# An antibody Fv against the helical face of a RelE/ParE toxin

A tyrosine stands out from one helix of our target, a type II toxin-antitoxin system RelE/ParE family toxin from Coriobacteriales. Around it, hydrophobic side chains alternate with acids and amides. The binding effects and structures described here are all computed; none is measured.

Target: MPAPRILPAAYEDILNIADYRIREVGPNSAETITNRLLDTSDLLEETPLIGPLHHDPALQSMGYRKLLCGHYVCIYRIVDDIPIVYRVFHESQNYTADFLWEM

Starting Fv: VH: QVQLVQSGAEVKKPGASVKVSCKGSGYTSNSLITHWVRQAPGQRLEWIGEITSYSLKAKYNQKFKGRVTLTVDISASTAYMELSSLRSEDTAVYYCARGWGFLFAGGLMIWGQGTLVTVSS VL: DVVMTQSPLSLPVTPGEPASISCRSSQSRDADIAIFLLNWYLQKPGQSPQLLIYGGSRRASGVPDRFSGSGSGTDFTLKISRVEAEDVGVYYCMQGFHHPRTFGQGTKVEIK

A model of the two together, with the target as the first chain:
């Protein structure tokens, strides 16, 4: 299975998460979360359907899946057999409407 | 604070092998990526390869594939780079460096002091 | 291999003067993400390289705010708003979006 493709917005999400954790928790926290996200990327390469379809009906109808990584949610879907990671949100964010608008 | 200490300078003849060590704190469990970079005199930095501590999966610059082997001894907190079939153009300072995990996004944050390898006949 | 081309290769500056270094990639398959995997390093005389900028624009720990990075597509820039004597050395850009990872040729910044 091909490696997942990480979109620009998802890269920005990941860097913002790392920067936040460096400033507010410490460098080890940033290292830990970025390594967990790497493990998630490996999981998507091996088992692209590991994340269930998103519970929101609009996202589900478009094929979006979610995969939890600690307190963060990777939003992805399979396009032409490639897992494409669109965004990484904190689980407490109310992201569904904003994500749909951006698409 | 994380520190990377490399083994001392080496002088080798063409055809020999060299193994450079890189010892540091922070080689815990499966969370670290160690990169190797060299710099020939007066030349640019050149990426050799990277190895993850947790999977022991290595990726190599194809220029060196077949001659370079990267390993990690987690219990000793030490990464190794072995370069075989040495040539005079392999004379360089060899660095280890540590980067954050996810897709190289955080750059090479911590560098060893460098190890001079001289290959001469 | 992706070739990273820096300009200028030599940059003599007067202390207090601004400096600007450009870096261009020979190609970027995903030009829209390249900036996030573009890093800048400073190698001071006789020292190991040190990270200045990661993710195109994010300053590494301890790096003064006179350093800034920017870019888009295949074109990237490092700026120093006011050069200080301690800023002398060779500056390298590095791309992390393709294997092998590659560095630019370096830009030697020196006091004139």
């Amino acid at each position: 299975m091909p490696a997942p493709r990480i979109l620009p917005a998802a890269y920005e999400d990941i860097l913002n998460i790392a920067d936040y954790r460096i400033r507010e928790v410490g460098p080890n926290s940033a290292e830990t979360i970025t390594n967990r996200l790497l493990d998630t990327s490996d999981l998507l390469e091996e088992t692209p359907l590991i994340g269930p379809l998103h519970h929101d009906p609009a996202l589900q109808s478009m094929g979006y899946r979610k995969l939890l990584c600690g307190h963060y949610v990777c939003i992805y879907r399979i396009v032409d057999d490639i897992p494409i990671v669109y965004r990484v949100f904190h689980e407490s964010q109310n992201y569904t409407a904003d994500f749909l608008w951006e698409m | 604070q994380v520190q990377l200490v490399q083994s001392g300078a080496e002088v080798k003849k063409p055809g020999a092998s060299v193994k450079v060590s890189c010892k540091g704190s922070g080689y815990t469990s499966n969370s670290l990526i160690t990169h190797w970079v060299r710099q020939a005199p007066g030349q640019r930095l050149e990426w050799i390869g990277e190895i993850t501590s947790y999977s022991l999966k290595a990726k190599y610059n194809q220029k060196f594939k077949g001659r370079v082997t990267l390993t990690v001894d987690i219990s000793a907190s030490t990464a190794y780079m072995e370069l075989s079939s040495l040539r005079s153009e392999d004379t360089a300072v060899y660095y280890c460096a540590r980067g954050w995990g996810f897709l190289f996004a955080g750059g090479l944050m911590i560098w060893g002091q460098g190890t001079l390898v001289t290959v001469s006949s | 291999d992706v070739v990273m081309t820096q300009s200028p290769l030599s940059l003599p500056v007067t202390p207090g003067e601004p400096a600007s270094i450009s870096c261009r990639s020979s190609q970027s398959r995903d030009a829209d993400i390249a900036i996030f995997l573009l890093n800048w390093y400073l190698q001071k005389p006789g020292q190991s390289p040190q990270l200045l900028i990661y993710g195109g624009s994010r300053r590494a720990s301890g790096v003064p705010d006179r350093f800034s990075g920017s870019g888009s597509g295949t074109d990237f820039t490092l700026k120093i708003s006011r050069v200080e004597a301690e800023d002398v050395g060779v500056y390298y850009c590095m791309q992390g979006f393709h294997h092998p990872r590659t560095f630019g040729q370096g830009t030697k910044v020196e006091i004139k």

Numbering runs sequentially along each chain, not by an antibody scheme. At the start, that tyrosine, target Y11, meets light-chain I33, F36 and L37 and heavy-chain L103. Each step makes replacements in the best design so far, the incumbent.

## Light-chain loops and CDR-H3

Problem 1. Is this binder improved by light-chain F36L?

Solution. It appears not; predicted binding worsens greatly. In CDR-L1, F36 lies against target P8, Y11, E12 and L15. With leucine, no reliable bound arrangement emerges. A smaller, branched side chain probably cannot cover the surface that the flat ring spans.

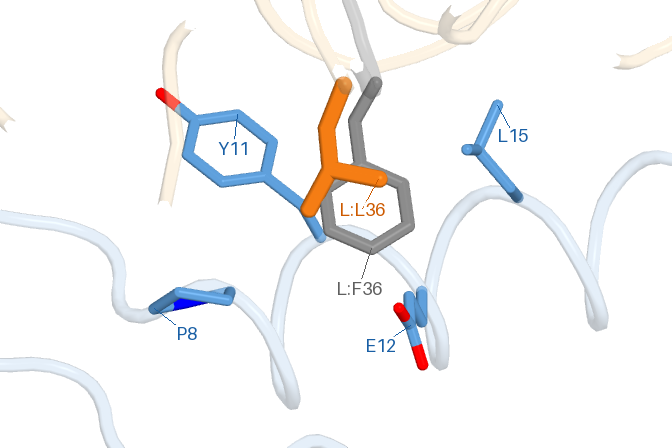
Light-chain F36L, with the old side chain gray, the new one orange, and target P8, Y11, E12 and L15 blue. These views use one predicted model apiece and draw its polar contacts as dashes; the text follows the consensus of the predictions, so the two can differ.

Problem 2. Is binding increased, decreased or unchanged by heavy-chain W100K with light-chain R58G?

Solution. Decreased, and sharply, in the prediction. W100 in CDR-H3 touches target A18. R58 in CDR-L2 leans on target L15, hydrogen-bonds to N16 and forms a salt bridge with D19. The variant cannot be placed with confidence, and either the new charge or the deleted arginine side chain could be responsible.

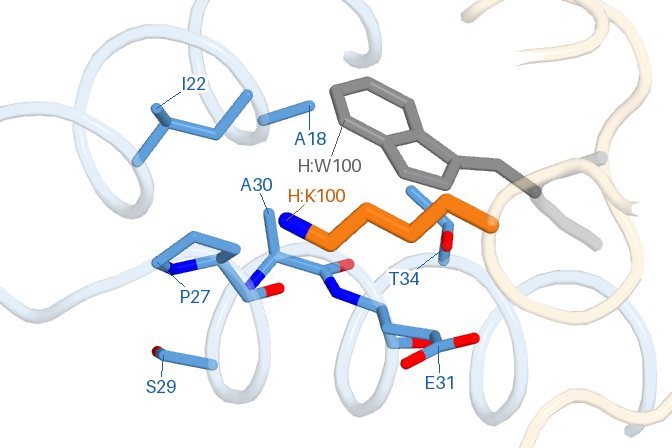
Heavy-chain W100K, laid onto the earlier design's pose, near target A18, I22, A30 and T34.

Problem 3. How does light-chain D30S with light-chain F36V compare with the incumbent?

Solution. It probably underperforms by a wide margin. D30 in CDR-L1 has no steady target partner here, whereas F36 covers the patch around target Y11. The variant's binding geometry is uncertain. Losing the ring is the natural suspect after step 1, though this pair does not isolate it.

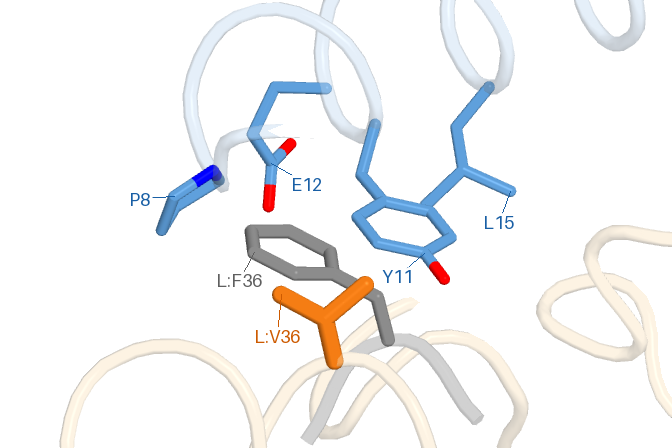
Light-chain F36V beside target P8, Y11, E12 and L15.

Problem 4. Do light-chain L37H and R58F bring about stronger binding than the incumbent's?

Solution. No, modelled binding weakens greatly. Histidine puts a polar ring where L37 of CDR-L1 meets target Y11, and phenylalanine cannot reproduce arginine's bonds to target N16 and D19. Either might hurt, but there is no trustworthy complex to inspect.

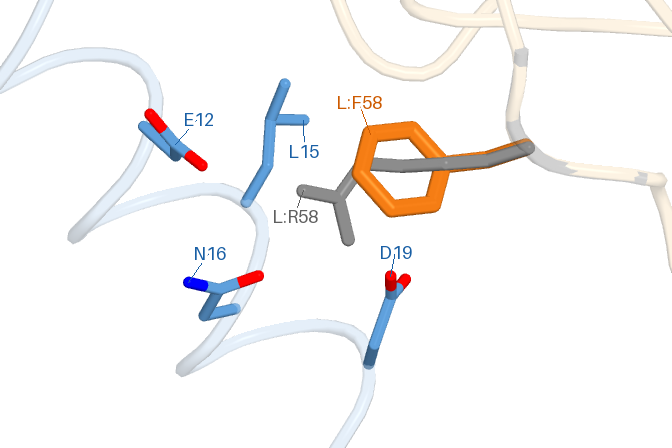
Light-chain R58F, laid onto the earlier design's pose, with target E12, L15, N16 and D19.

## Along CDR-H3 and across to the light chain

Problem 5. What happens to binding when the binder carries heavy-chain W100L?

Solution. Binding probably improves a great deal, and this design becomes the incumbent. Tryptophan touches target A18; leucine reaches both A18 and A30, suggesting that it fits better between the helices.

Elsewhere, heavy-chain V2 meets target N28, and light-chain Y54 gains target I22 and a hydrogen bond to the D19 backbone. The gain comes although heavy-chain S31 loses its bond to target N35, and light-chain D32 and R58 lose their salt bridges to target R5 and D19.

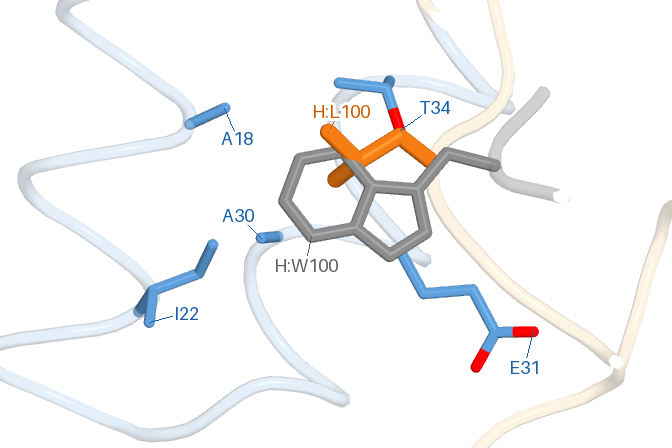
Heavy-chain W100L among target A18, I22, A30, E31 and T34.

Problem 6. If heavy-chain S31T and L100I go in, is the complex more or less stable?

Solution. Much less stable, as computed. T31 in CDR-H1 makes a backbone hydrogen bond to target N35 that serine now lacks, while I100 trades target A18 and A30 for I22. Light-chain Y54 also loses its bond to the target backbone. Isoleucine branches nearer the main chain than leucine and may fit poorly, but threonine could share the blame.

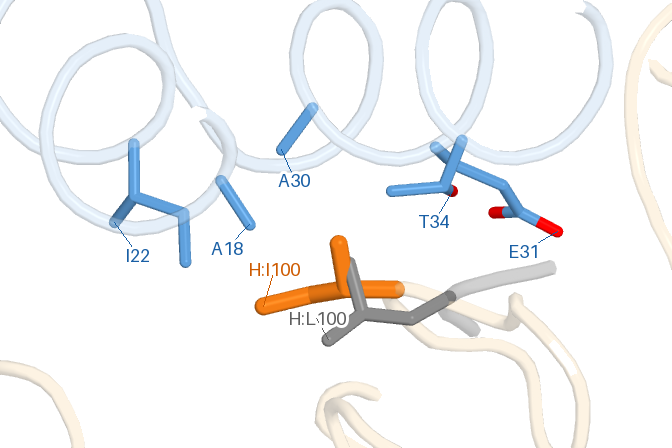
Heavy-chain L100I with target A18, I22, A30, E31 and T34.

Problem 7. Is the binder improved by heavy-chain L100M with light-chain F36P?

Solution. It appears not; predicted binding is far worse. Flexible methionine replaces the leucine against target A18 and A30, while proline removes the ring beside target Y11 and constrains the CDR-L1 backbone. No dependable pose results, and methionine cannot be judged separately.

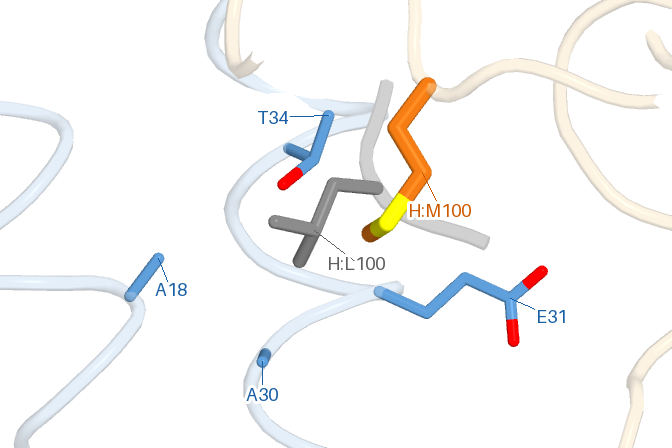
Heavy-chain L100M near target A18, A30, E31 and T34.

Problem 8. How would you classify binding after heavy-chain G101S: increased, decreased or unchanged?

Solution. Decreased, according to the model. Serine keeps glycine's backbone hydrogen bond to target T34 and adds contact with N35 and L38. Its neighbour, heavy-chain F102, however, loses target I6, L37 and L38. Even a small side chain seems to shift this loop.

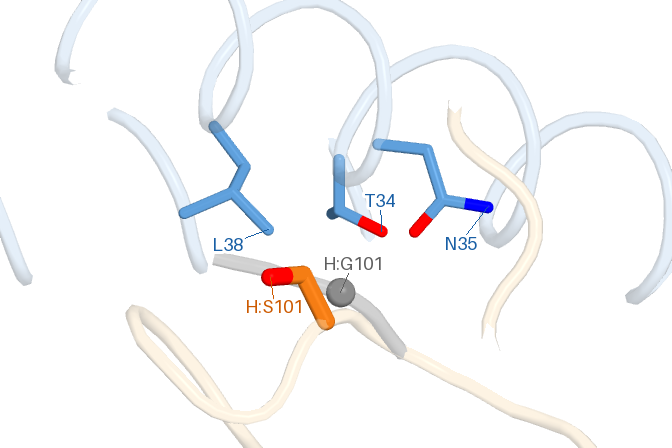
Heavy-chain G101S beside target T34, N35 and L38.

Problem 9. How does light-chain R58F alone measure up to the incumbent?

Solution. It probably underperforms. Here arginine rests on target L15 and hydrogen-bonds to N16. Phenylalanine lies against L15, N16 and D19, but cannot make that bond. Covering an amide and an acid without offering a polar partner is a likely cost.

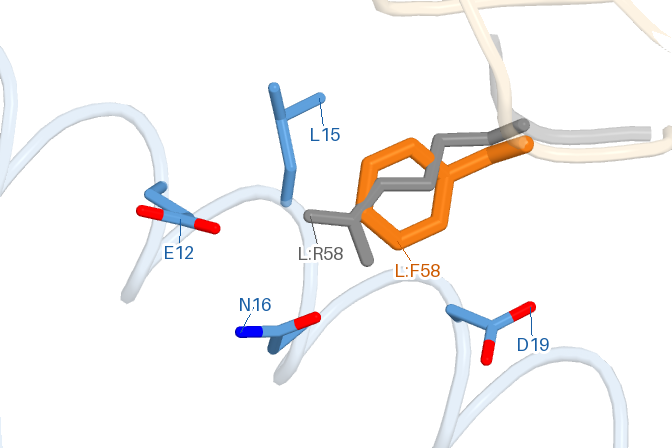
Light-chain R58F facing target E12, L15, N16 and D19.

## CDR-H3 and neighbouring loops

Problem 10. Does heavy-chain G99A give stronger binding than the incumbent's?

Solution. No, predicted binding weakens markedly. Both glycine and alanine only graze target E31, but the adjacent heavy-chain L100 comes away from target A18 and A30. Gains elsewhere, including the salt bridge from light-chain R58 to target D19, do not compensate. The added methyl may disturb a loop shape that glycine permits.

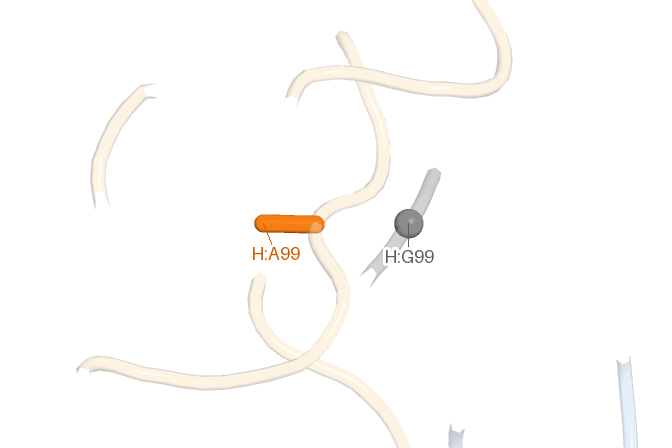
Heavy-chain G99A, with no target residue near enough to be drawn.

Problem 11. What happens to binding with heavy-chain L32M and light-chain L37F?

Solution. It probably deteriorates. In CDR-H1, L32 brushes target N35, whereas methionine settles against E31. Light-chain F37 meets target Y11 just as leucine does. Meanwhile, heavy-chain L100 loses target A18 and heavy-chain F102 loses target I6. These losses may outweigh the contacts gained, but cannot be assigned to either replacement.

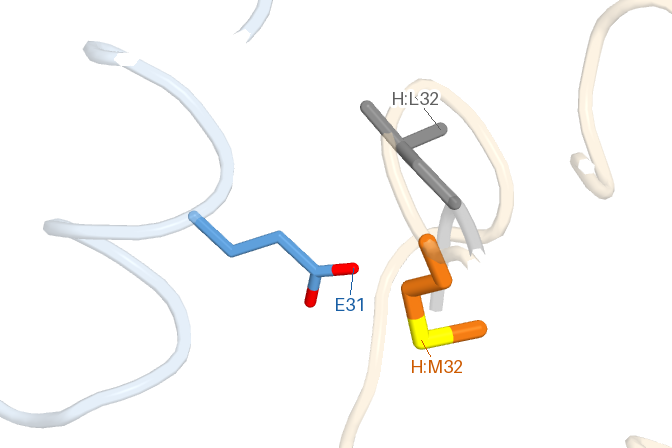
Heavy-chain L32M near target E31, with the old binder laid onto the new pose.

Problem 12. With heavy-chain G99R, is the complex more or less stable?

Solution. Far less stable, the model suggests. A long, charged side chain replaces a glycine that scarcely reaches target E31, and no convincing complex is found. Since alanine also fares badly, the likely issue is room or backbone freedom, which a nearby acid would not remedy.

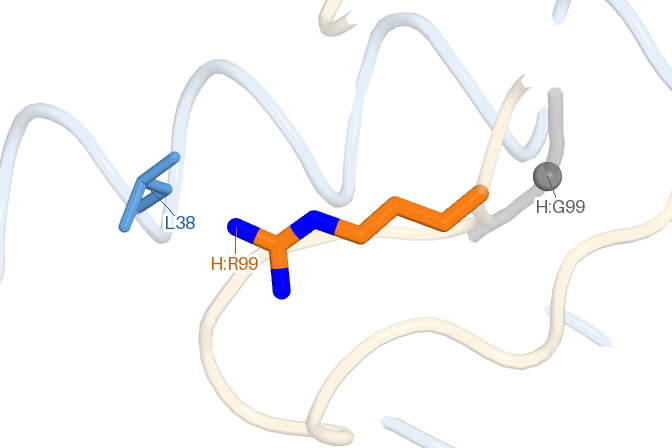
Heavy-chain G99R with target L38.

Problem 13. Is the binder improved by heavy-chain F102R and M109L?

Solution. It appears so; predicted binding strengthens, and both replacements join W100L in the incumbent. F102 lies among target I6, I14, L37, L38 and S41, with a backbone bond to T34. Arginine instead runs along target N35 and L38, makes a backbone hydrogen bond to N35 and pairs with D39. Its hydrocarbon stem and charged tip plausibly suit this border between nonpolar and acidic surface.

Further along CDR-H3, L109 keeps methionine's contact with target P27 but gives up I22. CDR-H1 gains contacts with target N28 and E31, while heavy-chain L100 leaves target A18 and A30. The interface rearranges, and the credit belongs to the pair.

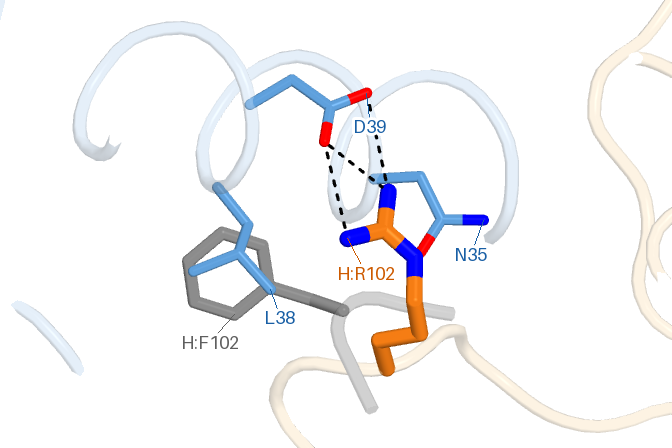
Heavy-chain F102R with target N35, L38 and D39, the old binder laid onto the new pose.

## The flanks and centre of the interface

Problem 14. Is binding increased, decreased or unchanged by light-chain I33M and R58F?

Solution. Greatly decreased, in the prediction. Methionine preserves isoleucine's contacts with target P8 and Y11. In this incumbent, R58 forms salt bridges with target E12 and D19 and hydrogen-bonds to N16 and the E12 backbone. Phenylalanine merely rests against L15, N16 and D19. Losing that network is the likelier cause, in line with step 9, though I33M may contribute.

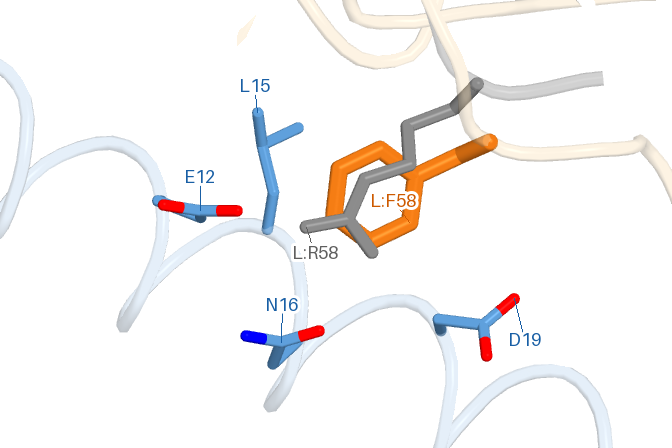
Light-chain R58F among target E12, L15, N16 and D19.

Problem 15. How does heavy-chain S29F compare with the incumbent?

Solution. It probably falls short. This CDR-H1 serine has no lasting target contact, and phenylalanine only skims target N28 and T32. Heavy-chain F104 also loses target Y11. The new ring seems to gain little, and the contacts do not explain how it disturbs CDR-H3.

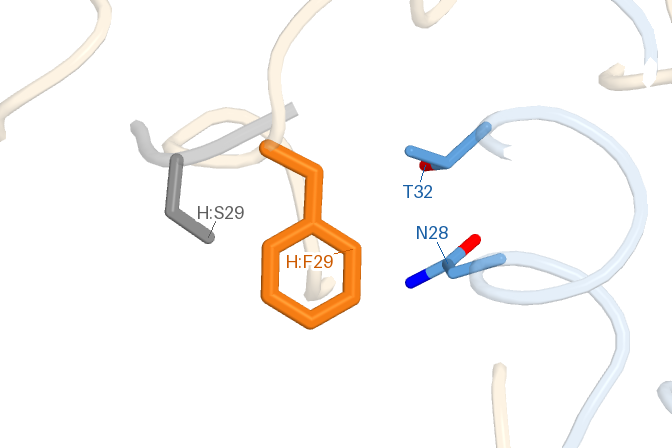
Heavy-chain S29F near target N28 and T32.

Problem 16. Does light-chain F36L bring stronger binding in the present incumbent?

Solution. No, binding is expected to weaken. Leucine retains target P8 and Y11 but misses E12 and L15, which phenylalanine also covers. Light-chain D32 loses its salt bridge to target R5, and heavy-chain L100 loses target I22. This supports the inference from step 1 that the ring's breadth matters.

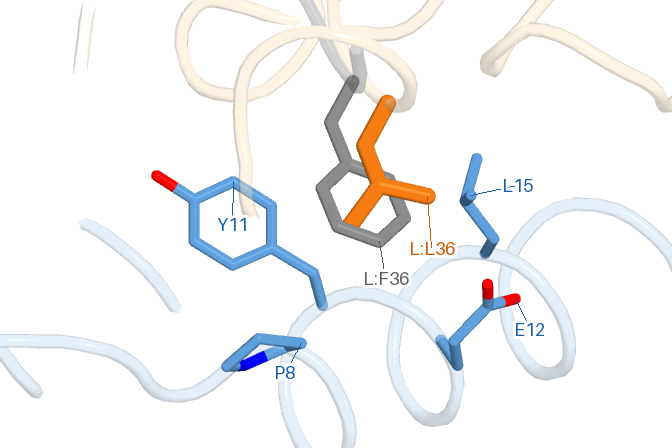
Light-chain F36L with target P8, Y11, E12 and L15.

Problem 17. What happens to binding when heavy-chain G101S sits next to the new arginine?

Solution. It probably deteriorates severely. Glycine lightly touches target E31, T34 and N35; serine hydrogen-bonds to T34. Heavy-chain R102 gains a salt bridge to target D42 but no longer lies against N35, while heavy-chain F104 and L32 lose target T34 and N28, respectively. As in step 8, serine appears to gain locally at its neighbours' expense.

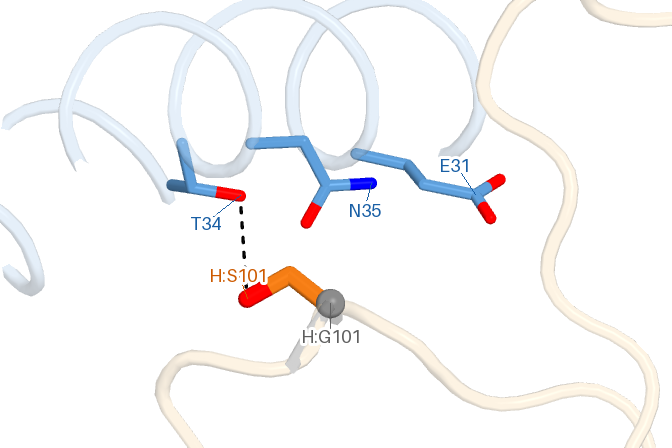
Heavy-chain G101S beside target E31, T34 and N35.

## The whole interface

The best design comes from step 13. It carries heavy-chain W100L, F102R and M109L with an unchanged light chain, and is predicted to bind far better than the start, through a confidently modelled interface.

Final Fv: VH: QVQLVQSGAEVKKPGASVKVSCKGSGYTSNSLITHWVRQAPGQRLEWIGEITSYSLKAKYNQKFKGRVTLTVDISASTAYMELSSLRSEDTAVYYCARGLGRLFAGGLLIWGQGTLVTVSS VL: DVVMTQSPLSLPVTPGEPASISCRSSQSRDADIAIFLLNWYLQKPGQSPQLLIYGGSRRASGVPDRFSGSGSGTDFTLKISRVEAEDVGVYYCMQGFHHPRTFGQGTKVEIK

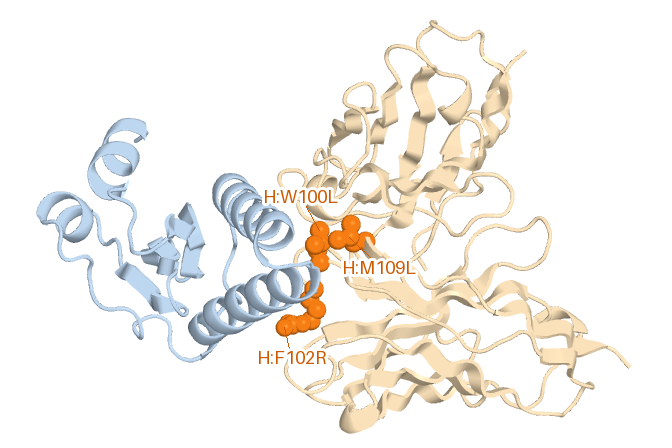
The final complex, with the target pale blue, the binder pale orange and side chains that differ from the start as orange spheres.

So what does this target want? On the light chain, the predictions favor a broad aromatic ring at position 36, spanning target P8, Y11, E12 and L15, and arginine at 58 to answer target E12, N16 and D19. Light-chain I33 and Y54 extend the contact along that helix, while light-chain D30 and D32 pair with target R5.

On the heavy chain, they favor leucine over tryptophan at 100, finally beside target I22, and the combination of arginine at 102, reaching target D39, with leucine at 109 against target P27. Heavy-chain L103 and F104 supply hydrophobic cover around target Y11 and I14, and heavy-chain R98 pairs with target E31, although no step tests these positions.

The predictions argue against replacing the glycines at heavy-chain 99 and 101, placing a large ring at heavy-chain 29, shrinking light-chain F36, or making light-chain 58 nonpolar. Above all, they discourage gaining one contact at the price of the fit of the surrounding loop.